# Fitting an antibody to the charged face of a DUF4258 protein

How does a binder grip a surface crowded with charge? The site on our target, a DUF4258 domain-containing protein from the TACK group, mixes lysines, arginines and acidic residues with a few nonpolar side chains. Burying a polar group costs hydration, so an antibody must supply hydrogen-bond partners while covering the available hydrocarbon.

Target sequence: MKIIYTIHALKRIKERNINRSDVEACVQRPDKLIYENKIRKAIRKIGNKALVVVYREEEKCIIIITAYATSKIEKYFSLT

Starting antibody Fv: VH: EVQLVESGGGLVQPGGSLRLSCAASGFTSSGYHIHWVRQAPGKGLEWVAAILMSSLQTYYADSVKGRFTISADTSKNTAYLQMNSLRAEDTAVYYCSRTLGSWGLDVWGQGTLVTVSS VL: DIQMTQSPSSLSASVGDRVTITCRASQDISSYLAWYQQKPGKAPKLLIYSASTLQSGVPSRFSGSRSGTDFTLTISSLQPEDFATYYCQQSYTERWTFGQGTKVEIK

This is the structural model for those sequences.
């Protein structure tokens, strides 16, 4: 499986100081996955923040659309 | 290394209840999802329910919604399927299976047989 | 829910044959499709995910492809261990569905 970043995604990840290794771990092993038609939002705890990666699957690859980190981690991870 | 073991199947009368367990071993505890898939004798595979082990987010097939409840005990790496108001058409081998996302079910247990019969 | 229709429902083939199985989705599912192999009395085994990505440990004679809502599993040279039932499965929505299966038999 091949991971491809759009030019927009590379720009956003650089601006937001997000490691590509964390993006790829989030896509491969998400703590939560949200379905929006062909778009997926993968969410993973990284330290005290939640990393959100927006992507879609294509034949033989995954296209990373954007990524961001949020400190609103409880919003995504309920224990009830 | 990575294993899933189902238990709790058996014979039960229509209208009865049964709880299945899916014990996971050899996994890291983050980011995996447990699915229940059943197969009636001589029939194909039918997806039943799913739970994300870290967030406890759940999903159900229409055929079982309101009757079955999937849950988890993350301290034991175990998922459960509580089956209530059982019907003859629920007779099947029940597999638990795992995925790391929407990418397919890459680990499967051996299955446990549930027979619903008078 | 999304219906997955496999064809054929069964086929007979000889060792060495090229075998093609198709799966059609009732709506667009992008590439959110997996293929499984199941032998009698055994749990299913994942072969392919994301329409065409080969699962680790699966022989390279297996391949998958997509054309619109039509998906194809191909076995380039059938081996004795490949006689089994094959299922496709969509993961486009949160309620997953399987195709009805395709049985591949000797002859």
């Amino acid at each position: 499986m091949k991971i491809i970043y759009t030019i927009h995604a590379l720009k956003r990840i650089k601006e937001r100081n997000i490691n590509r290794s964390d993006v790829e771990a989030c896509v491969q092993r998400p703590d939560k996955l949200i379905y929006e038609n062909k778009i997926r939002k993968a969410i993973r705890k990284i330290g005290n923040k939640a990393l959100v990666v927006v992507y879609r699957e294509e034949e033989k690859c995954i296209i990373i659309i954007t990524a961001y980190a949020t400190s609103k981690i409880e919003k995504y991870f309920s224990l009830t | 290394e990575v294993q899933l073991v189902e238990s709790g199947g058996g014979l039960v009368q229509p209208g009865g209840s049964l709880r299945l367990s899916c014990a996971a071993s050899g996994f890291t505890s983050s980011g995996y999802h447990i699915h229940w898939v059943r197969q009636a004798p001589g029939k194909g595979l039918e997806w039943v329910a799913a739970i994300l082990m870290s967030s406890l987010q759940t999903y159900y097939a229409d055929s079982v919604k309101g009757r079955f409840t999937i849950s988890a005990d993350t301290s034991k790496n175990t998922a459960y399927l509580q089956m209530n108001s059982l019907r003859a058409e629920d007779t099947a081998v029940y597999y638990c299976s795992r995925t790391l996302g929407s990418w397919g079910l890459d680990v499967w247990g051996q299955g446990t047989l549930v027979t619903v019969s008078s | 829910d999304i219906q997955m229709t496999q064809s054929p429902s069964s086929l007979s083939a000889s060792v060495g044959d090229r075998v093609t199985i198709t799966c059609r989705a009732s709506q667009d599912i992008s590439s959110y499709l997996a293929w499984y192999q199941q032998k009698p009395g055994k749990a299913p085994k994942l072969l392919i995910y994301s329409a065409s990505t080969l699962q680790s440990g699966v022989p390279s004679r297996f391949s998958g492809s997509r054309s619109g809502t039509d998906f194809t599993l191909t076995i380039s040279s059938l081996q004795p261990e490949d006689f089994a039932t094959y299922y496709c499965q969509q993961s486009y929505t949160e309620r997953w569905t399987f195709g009805q299966g395709t049985k591949v038999e000797i002859k």

Numbering runs sequentially along each chain, and binder residues are labelled heavy or light. All structures and binding outcomes here come from computational prediction rather than measurement. The starting design is the first lead.

## 1. Heavy G31T and light S50T

Modeling suggests that heavy G31T with light S50T lowers affinity. In the current lead, heavy G31 grazes target R29, P30 and D31, and light S50 hydrogen-bonds to target E57. The candidate has no reliable placement. Branched threonine may crowd either position, but we cannot say which.

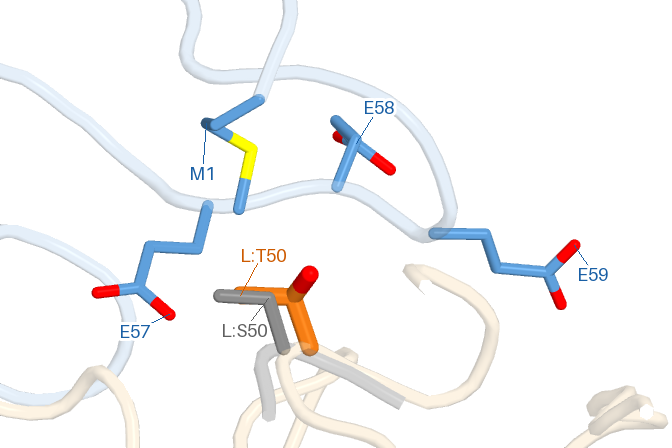
Light S50T near target M1, E57, E58 and E59, with the old side chain gray, the new one orange and target residues blue. These views use one predicted model apiece and draw its polar contacts as dashes; some don't hold up in repeat predictions, and the text doesn't count them.

## 2. Heavy S102Q and light T53I

The heavy S102Q, light T53I candidate is predicted to bind less tightly than the current lead. Heavy S102 hydrogen-bonds to target E57, and light T53 rests against target M1. Glutamine might overreach the serine's partner, although without a dependable model of this complex the cause stays open.

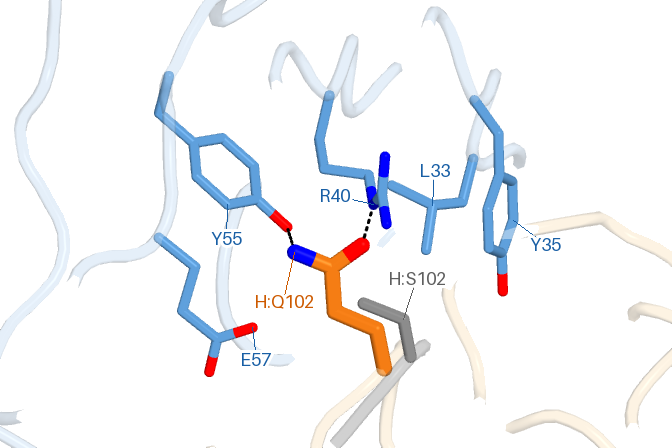
Heavy S102Q among target L33, Y35, R40, Y55 and E57.

## 3. Light Y49F

Light Y49F is expected to bind about as tightly as the current lead. This framework tyrosine only brushes target M1, while phenylalanine lies more fully against it. The hydroxyl seems dispensable, but the closer contact brings no clear gain, so the lead stays.

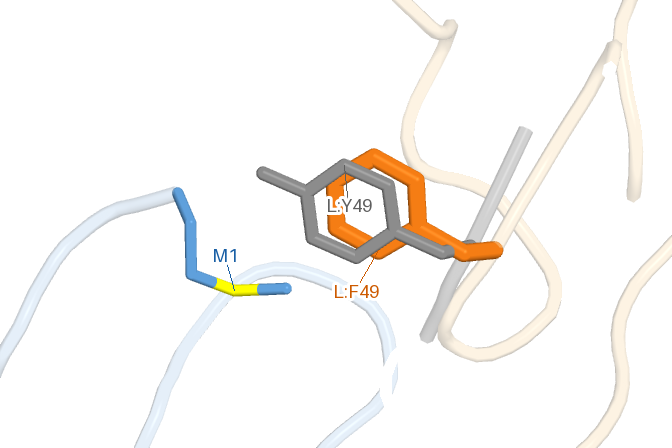
Light Y49F beside target M1.

## 4. Heavy G31Y/G101F

Modeling suggests a large gain in affinity upon heavy G31Y/G101F. Both glycines made only glancing contact. Now heavy Y31 meets target Q28, and heavy F101, in CDR-H3, covers target M1, V27, E57 and I62.

The pose shifts: heavy L52 reaches target L33, heavy S54 reaches target R29, and heavy W103 gives up packing against target E57 while bonding to the target E59 backbone. Burying a ring among nonpolar residues is a plausible source of the gain, though neither substitution is isolated. This becomes the current lead.

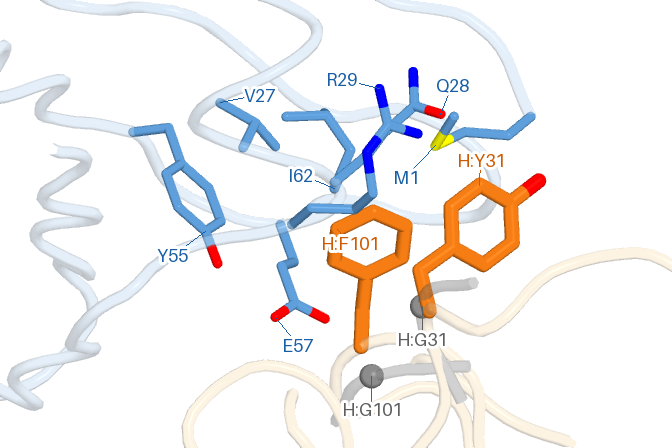
Heavy G101F and G31Y near target M1, V27, Q28 and I62, with the old binder laid onto the new pose.

## 5. Heavy S54L and light Y92W

Combining heavy S54L with light Y92W is predicted to weaken binding greatly. Heavy S54 hydrogen-bonds to the target P30 backbone. Light Y92 lies against target N37 and K38 and bonds to the K38 backbone and to R40. The candidate cannot be placed with confidence; both substitutions remove a hydroxyl and add bulk, so either could be responsible.

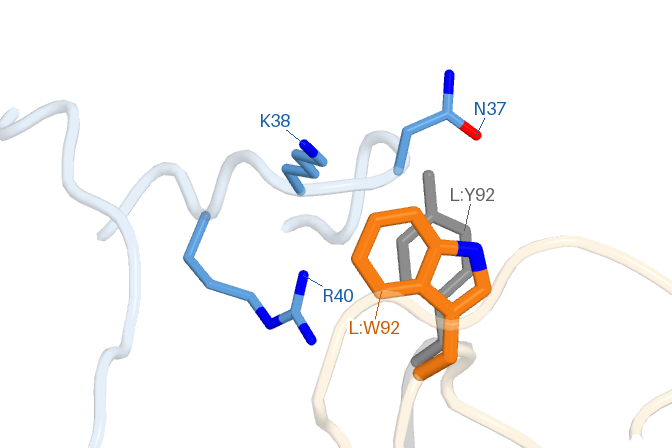
Light Y92W beside target N37, K38 and R40.

## 6. Heavy W103N and light E94L

The heavy W103N, light E94L candidate is expected to bind far less tightly than the current lead. Heavy W103 spans target M1, K60, C61 and I62, and light E94 touches target Y35. No trustworthy pose emerges. Asparagine offers little of tryptophan's nonpolar surface, but the simultaneous loss of a charge confounds that explanation.

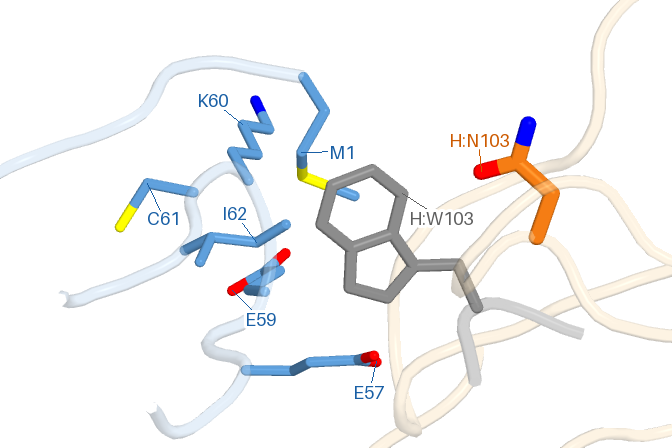
Heavy W103N among target M1, E57, E59, K60, C61 and I62.

## 7. Heavy S55F and light Y49R

Modeling suggests that heavy S55F with light Y49R costs a great deal of affinity. Heavy F55 keeps the serine's contact with target D31 and adds target F77. Light R49 bonds to the target E59 backbone, abandoning the tyrosine's contact with target K60.

New contacts appear elsewhere, but heavy Y31 leaves target Q28, heavy S54 leaves target R29, and heavy W103 loses its backbone partner. Arginine near a lysine may also be unfavorable. New contacts need not repay what they displace.

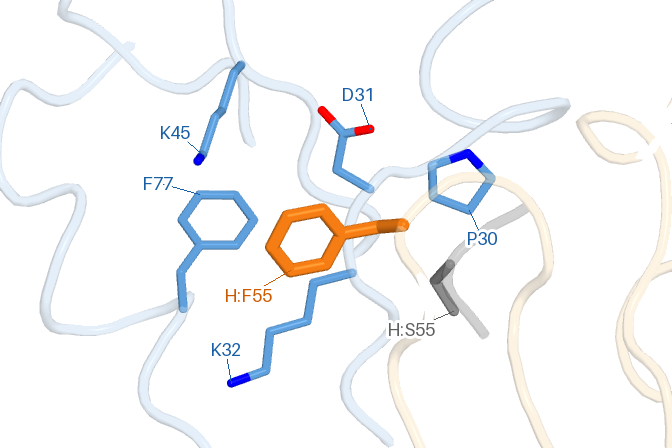
Heavy S55F near target P30, D31, K32 and F77.

## 8. Heavy S30P

On its own, heavy S30P is predicted to tighten binding. Serine hardly reaches target R29, whereas proline settles against it, and may also stiffen CDR-H1. Although light Y92 loses its bond to the target K38 backbone, this candidate becomes the current lead.

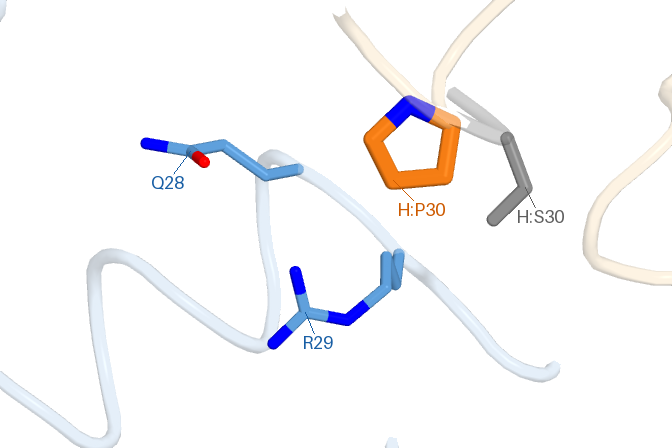
Heavy S30P beside target Q28 and R29.

## 9. Heavy L52V and light S30R

Heavy L52V with light S30R is expected to bind much more weakly than the current lead. Heavy L52 contacts target L33, and light S30 skims target K38. The candidate's pose is uncertain. Valine may fall short of its nonpolar partner, or arginine may be repelled by the lysine.

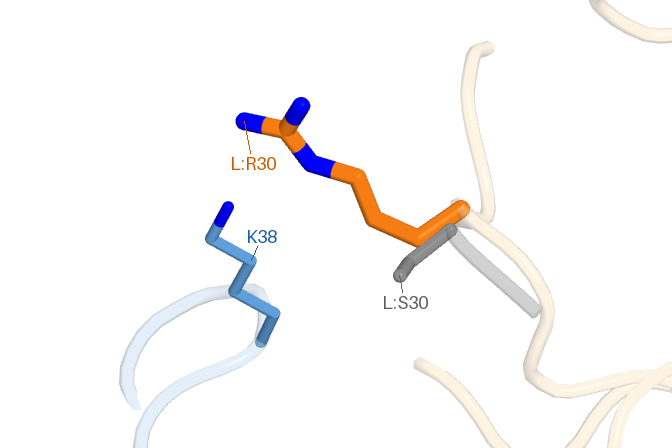
Light S30R near target K38, with the variant laid onto the earlier design's pose.

## 10. Heavy P30S/W103F

Modeling suggests that affinity rises upon heavy P30S/W103F. The restored heavy S30 hydrogen-bonds to target R29. Heavy F103 lacks tryptophan's bond to the target E59 backbone but covers target M1, E57, K60 and I62. Heavy F101 gains target Q28, and light Y92 recovers its backbone bond.

Because this candidate differs from candidate 4 only by heavy W103F, we can credit the smaller ring, which perhaps fits better beside heavy F101. It becomes the current lead.

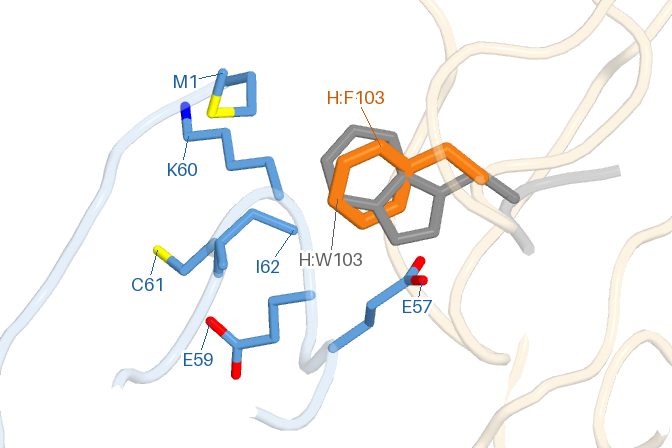
Heavy W103F among target M1, E57, K60 and I62.

## 11. Heavy Y31A and light Y49V

The heavy Y31A, light Y49V candidate is predicted to bind more tightly than the current lead. Each smaller side chain keeps its partner: heavy A31 touches target Q28, and light V49 touches target K60. Light S50 shifts its backbone hydrogen bond from target E59 to K60, light T53 moves its contact likewise, and heavy F103 reaches target C61.

Trimming bulk may let the surfaces settle together, though the credit cannot be divided. We carry both substitutions forward.

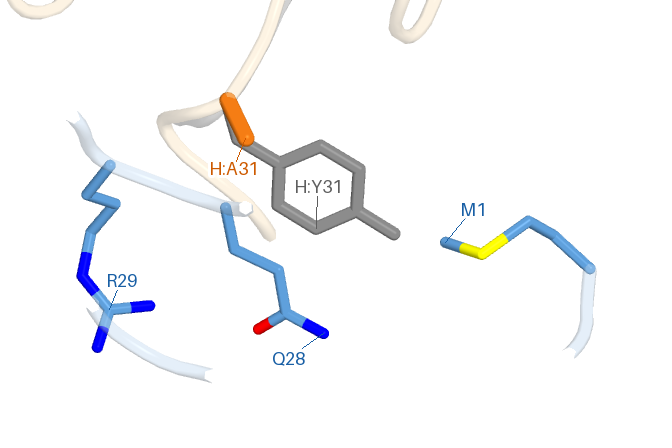
Heavy Y31A near target M1, Q28 and R29.

## 12. Heavy S54W/F101K

Heavy S54W/F101K is computed to bind far less tightly than the current lead. Heavy F101 sits among target M1, V27, Q28, Y55 and I62, while heavy S54 fits against target R29 and P30. No reliable complex results. Lysine would bring charge into a largely nonpolar patch, and tryptophan would replace a small hydrogen-bonding group; either could be costly.

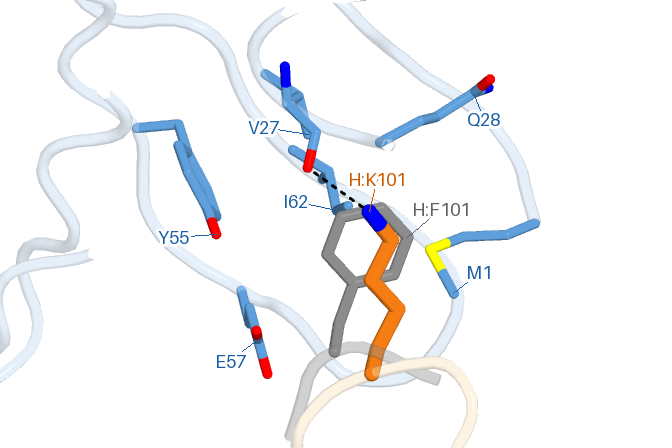
Heavy F101K among target M1, V27, Q28, Y55 and I62.

## 13. Light E94L

Modeling suggests a large loss of affinity upon light E94L. Glutamate and leucine both lie against target Y35, so the contacts do not explain it. The negative charge may matter near this target's basic residues. Notice that this substitution could account for candidate 6 without any contribution from heavy W103N.

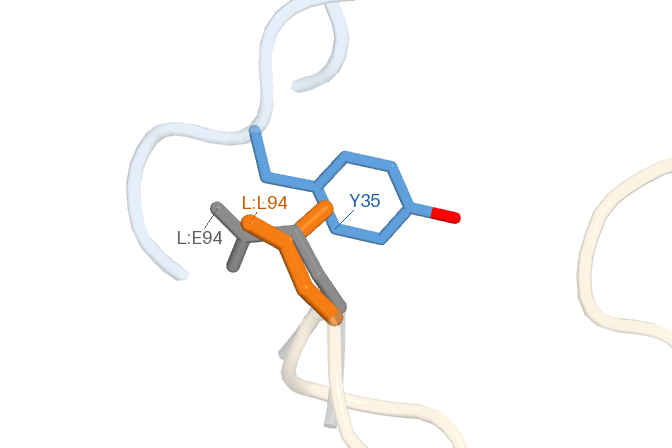
Light E94L beside target Y35.

## 14. Heavy S102L and light Y92F

Together, heavy S102L and light Y92F are predicted to weaken binding sharply. Heavy L102 gains contact with target Y35 and R40 and keeps its backbone bond to target E57, but the serine's side-chain bond is gone. Light F92 stays against target N37 and K38 without bonding to the K38 backbone. Heavy F101 also loses target Y55. Extra hydrocarbon apparently does not compensate for the missing hydroxyls.

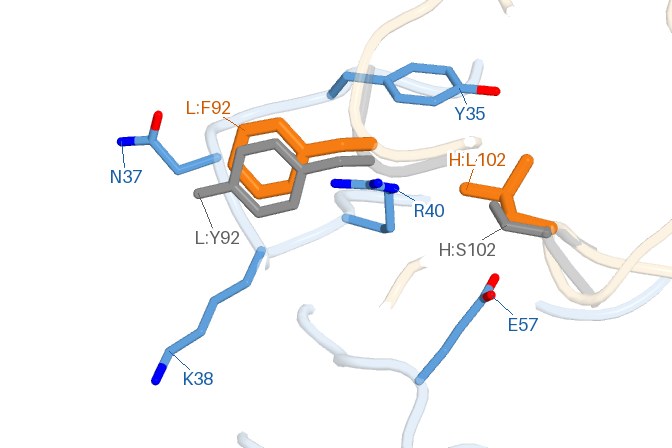
Light Y92F and heavy S102L near target Y35, N37, K38, R40 and E57.

## 15. Heavy S30L/Q57T

Heavy S30L/Q57T is expected to bind less tightly than the current lead. Heavy position 30 stays marginal, grazing target R29 instead of Q28. Heavy Q57 lies along target K32 and L33 and bonds to the L33 backbone, whereas threonine holds no lasting contact. Lost reach is the likelier explanation.

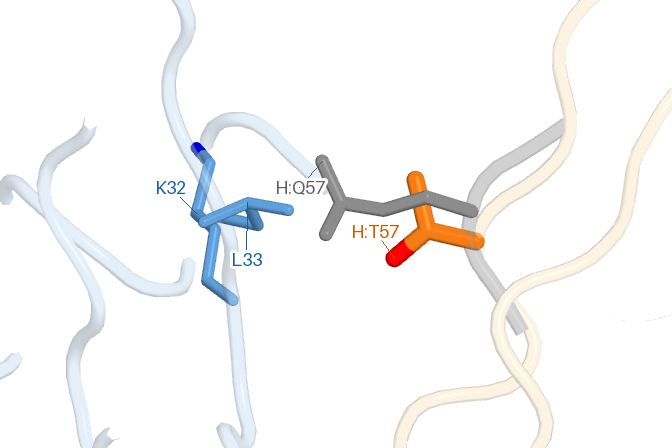
Heavy Q57T near target K32 and L33.

## 16. Heavy Q57D/F101Y

Modeling suggests that affinity falls steeply upon heavy Q57D/F101Y. Heavy D57 scarcely reaches target K32 and L33, and forms no salt bridge with the lysine. Heavy Y101 retains target M1, V27 and I62 but loses Q28 and Y55, and light T53 leaves target K60. Both the shortened side chain and a hydroxyl in the nonpolar patch are suspects.

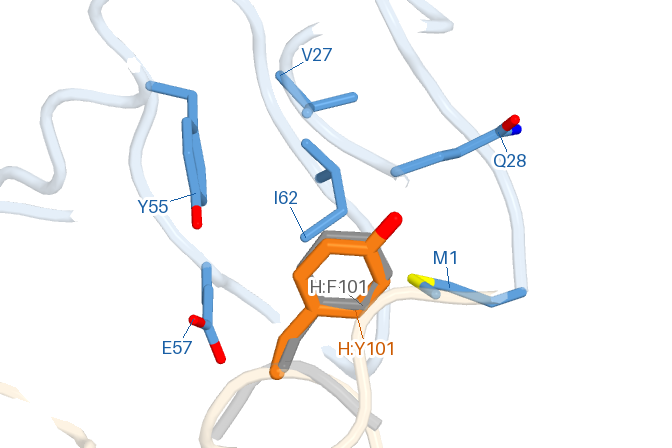
Heavy F101Y among target M1, V27, Q28, Y55 and I62.

## 17. Heavy A31Y and light Q55E

The heavy A31Y, light Q55E candidate is predicted to bind about as tightly as the current lead. Heavy Y31 adds target R29 to its Q28 contact, and light E55 turns a hydrogen bond with target K60 into a salt bridge. Desolvating the charges may offset their attraction, or the substitutions may cancel. The lead is unchanged.

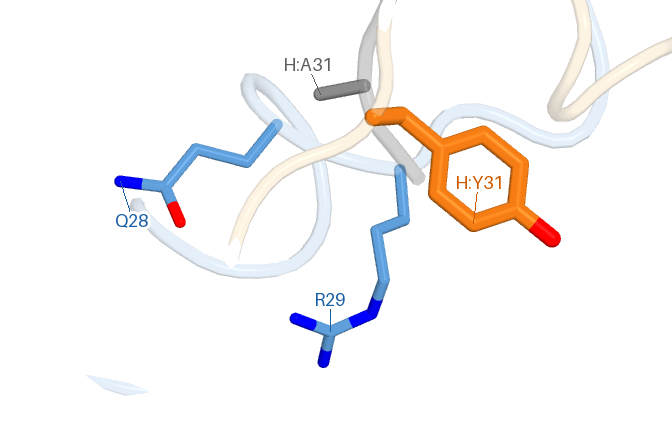
Heavy A31Y beside target Q28 and R29.

## 18. Heavy S30D and light Y32R

Heavy S30D with light Y32R is computed to bind far more weakly than the current lead. Heavy S30 only skims target Q28, but light Y32 nestles against target K38, R40 and E57 and bonds to the K38 and E57 backbones. The candidate has no dependable pose. Losing that ring and adding positive charge beside basic residues seems the likelier cause, though this is not isolated.

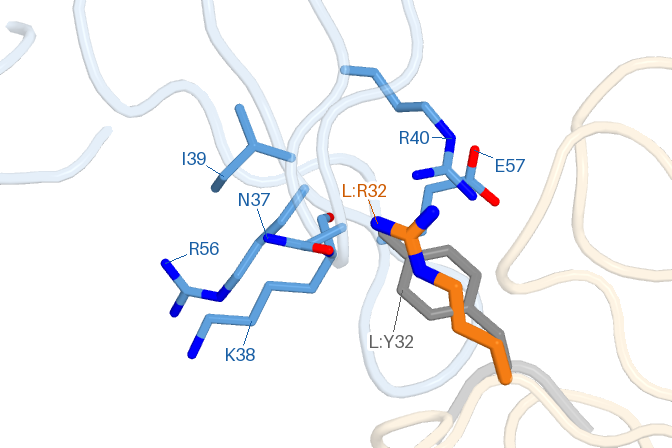
Light Y32R near target K38, R40 and E57, with the variant laid onto the earlier design's pose.

## What this target wants from a binder

The best design is candidate 11, carrying heavy G31A/G101F/W103F and light Y49V. It has a confidently modelled interface and is predicted to bind far more tightly than the start.

Final sequence: VH: EVQLVESGGGLVQPGGSLRLSCAASGFTSSAYHIHWVRQAPGKGLEWVAAILMSSLQTYYADSVKGRFTISADTSKNTAYLQMNSLRAEDTAVYYCSRTLFSFGLDVWGQGTLVTVSS VL: DIQMTQSPSSLSASVGDRVTITCRASQDISSYLAWYQQKPGKAPKLLIVSASTLQSGVPSRFSGSRSGTDFTLTISSLQPEDFATYYCQQSYTERWTFGQGTKVEIK

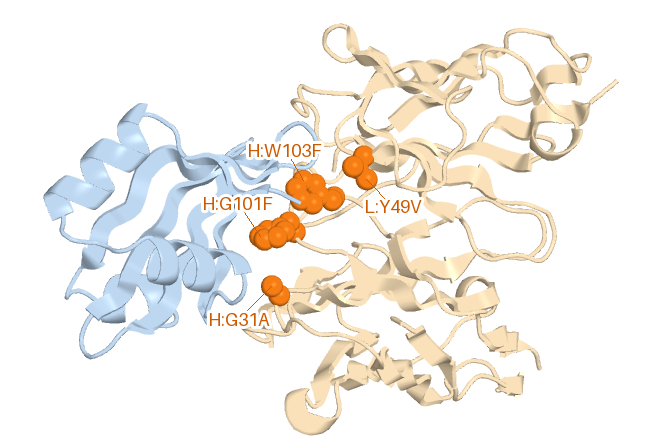
The final complex, with the target pale blue, the binder pale orange and side chains that differ from the start as orange spheres.

The predictions favor phenylalanines at heavy 101 and 103, covering the patch around target M1, V27 and I62. Small residues suffice at heavy 31 and light 49, against target Q28 and K60.

Around that core, they favor keeping polar groups that reach their partners: heavy S102 for target E57, heavy S54 and Q57 for the target P30 and L33 backbones, and light Y32 and Y92 around target K38 and R40. Heavy L52 supplies nonpolar contact with target L33, and light E94 is worth keeping although its role is unexplained.

They disfavor polar groups in the nonpolar patch, bulky replacements for hydrogen-bonding serines, shorter side chains at heavy 57, and arginines beside the target's lysines. These warnings come from paired substitutions, so they remain inferences.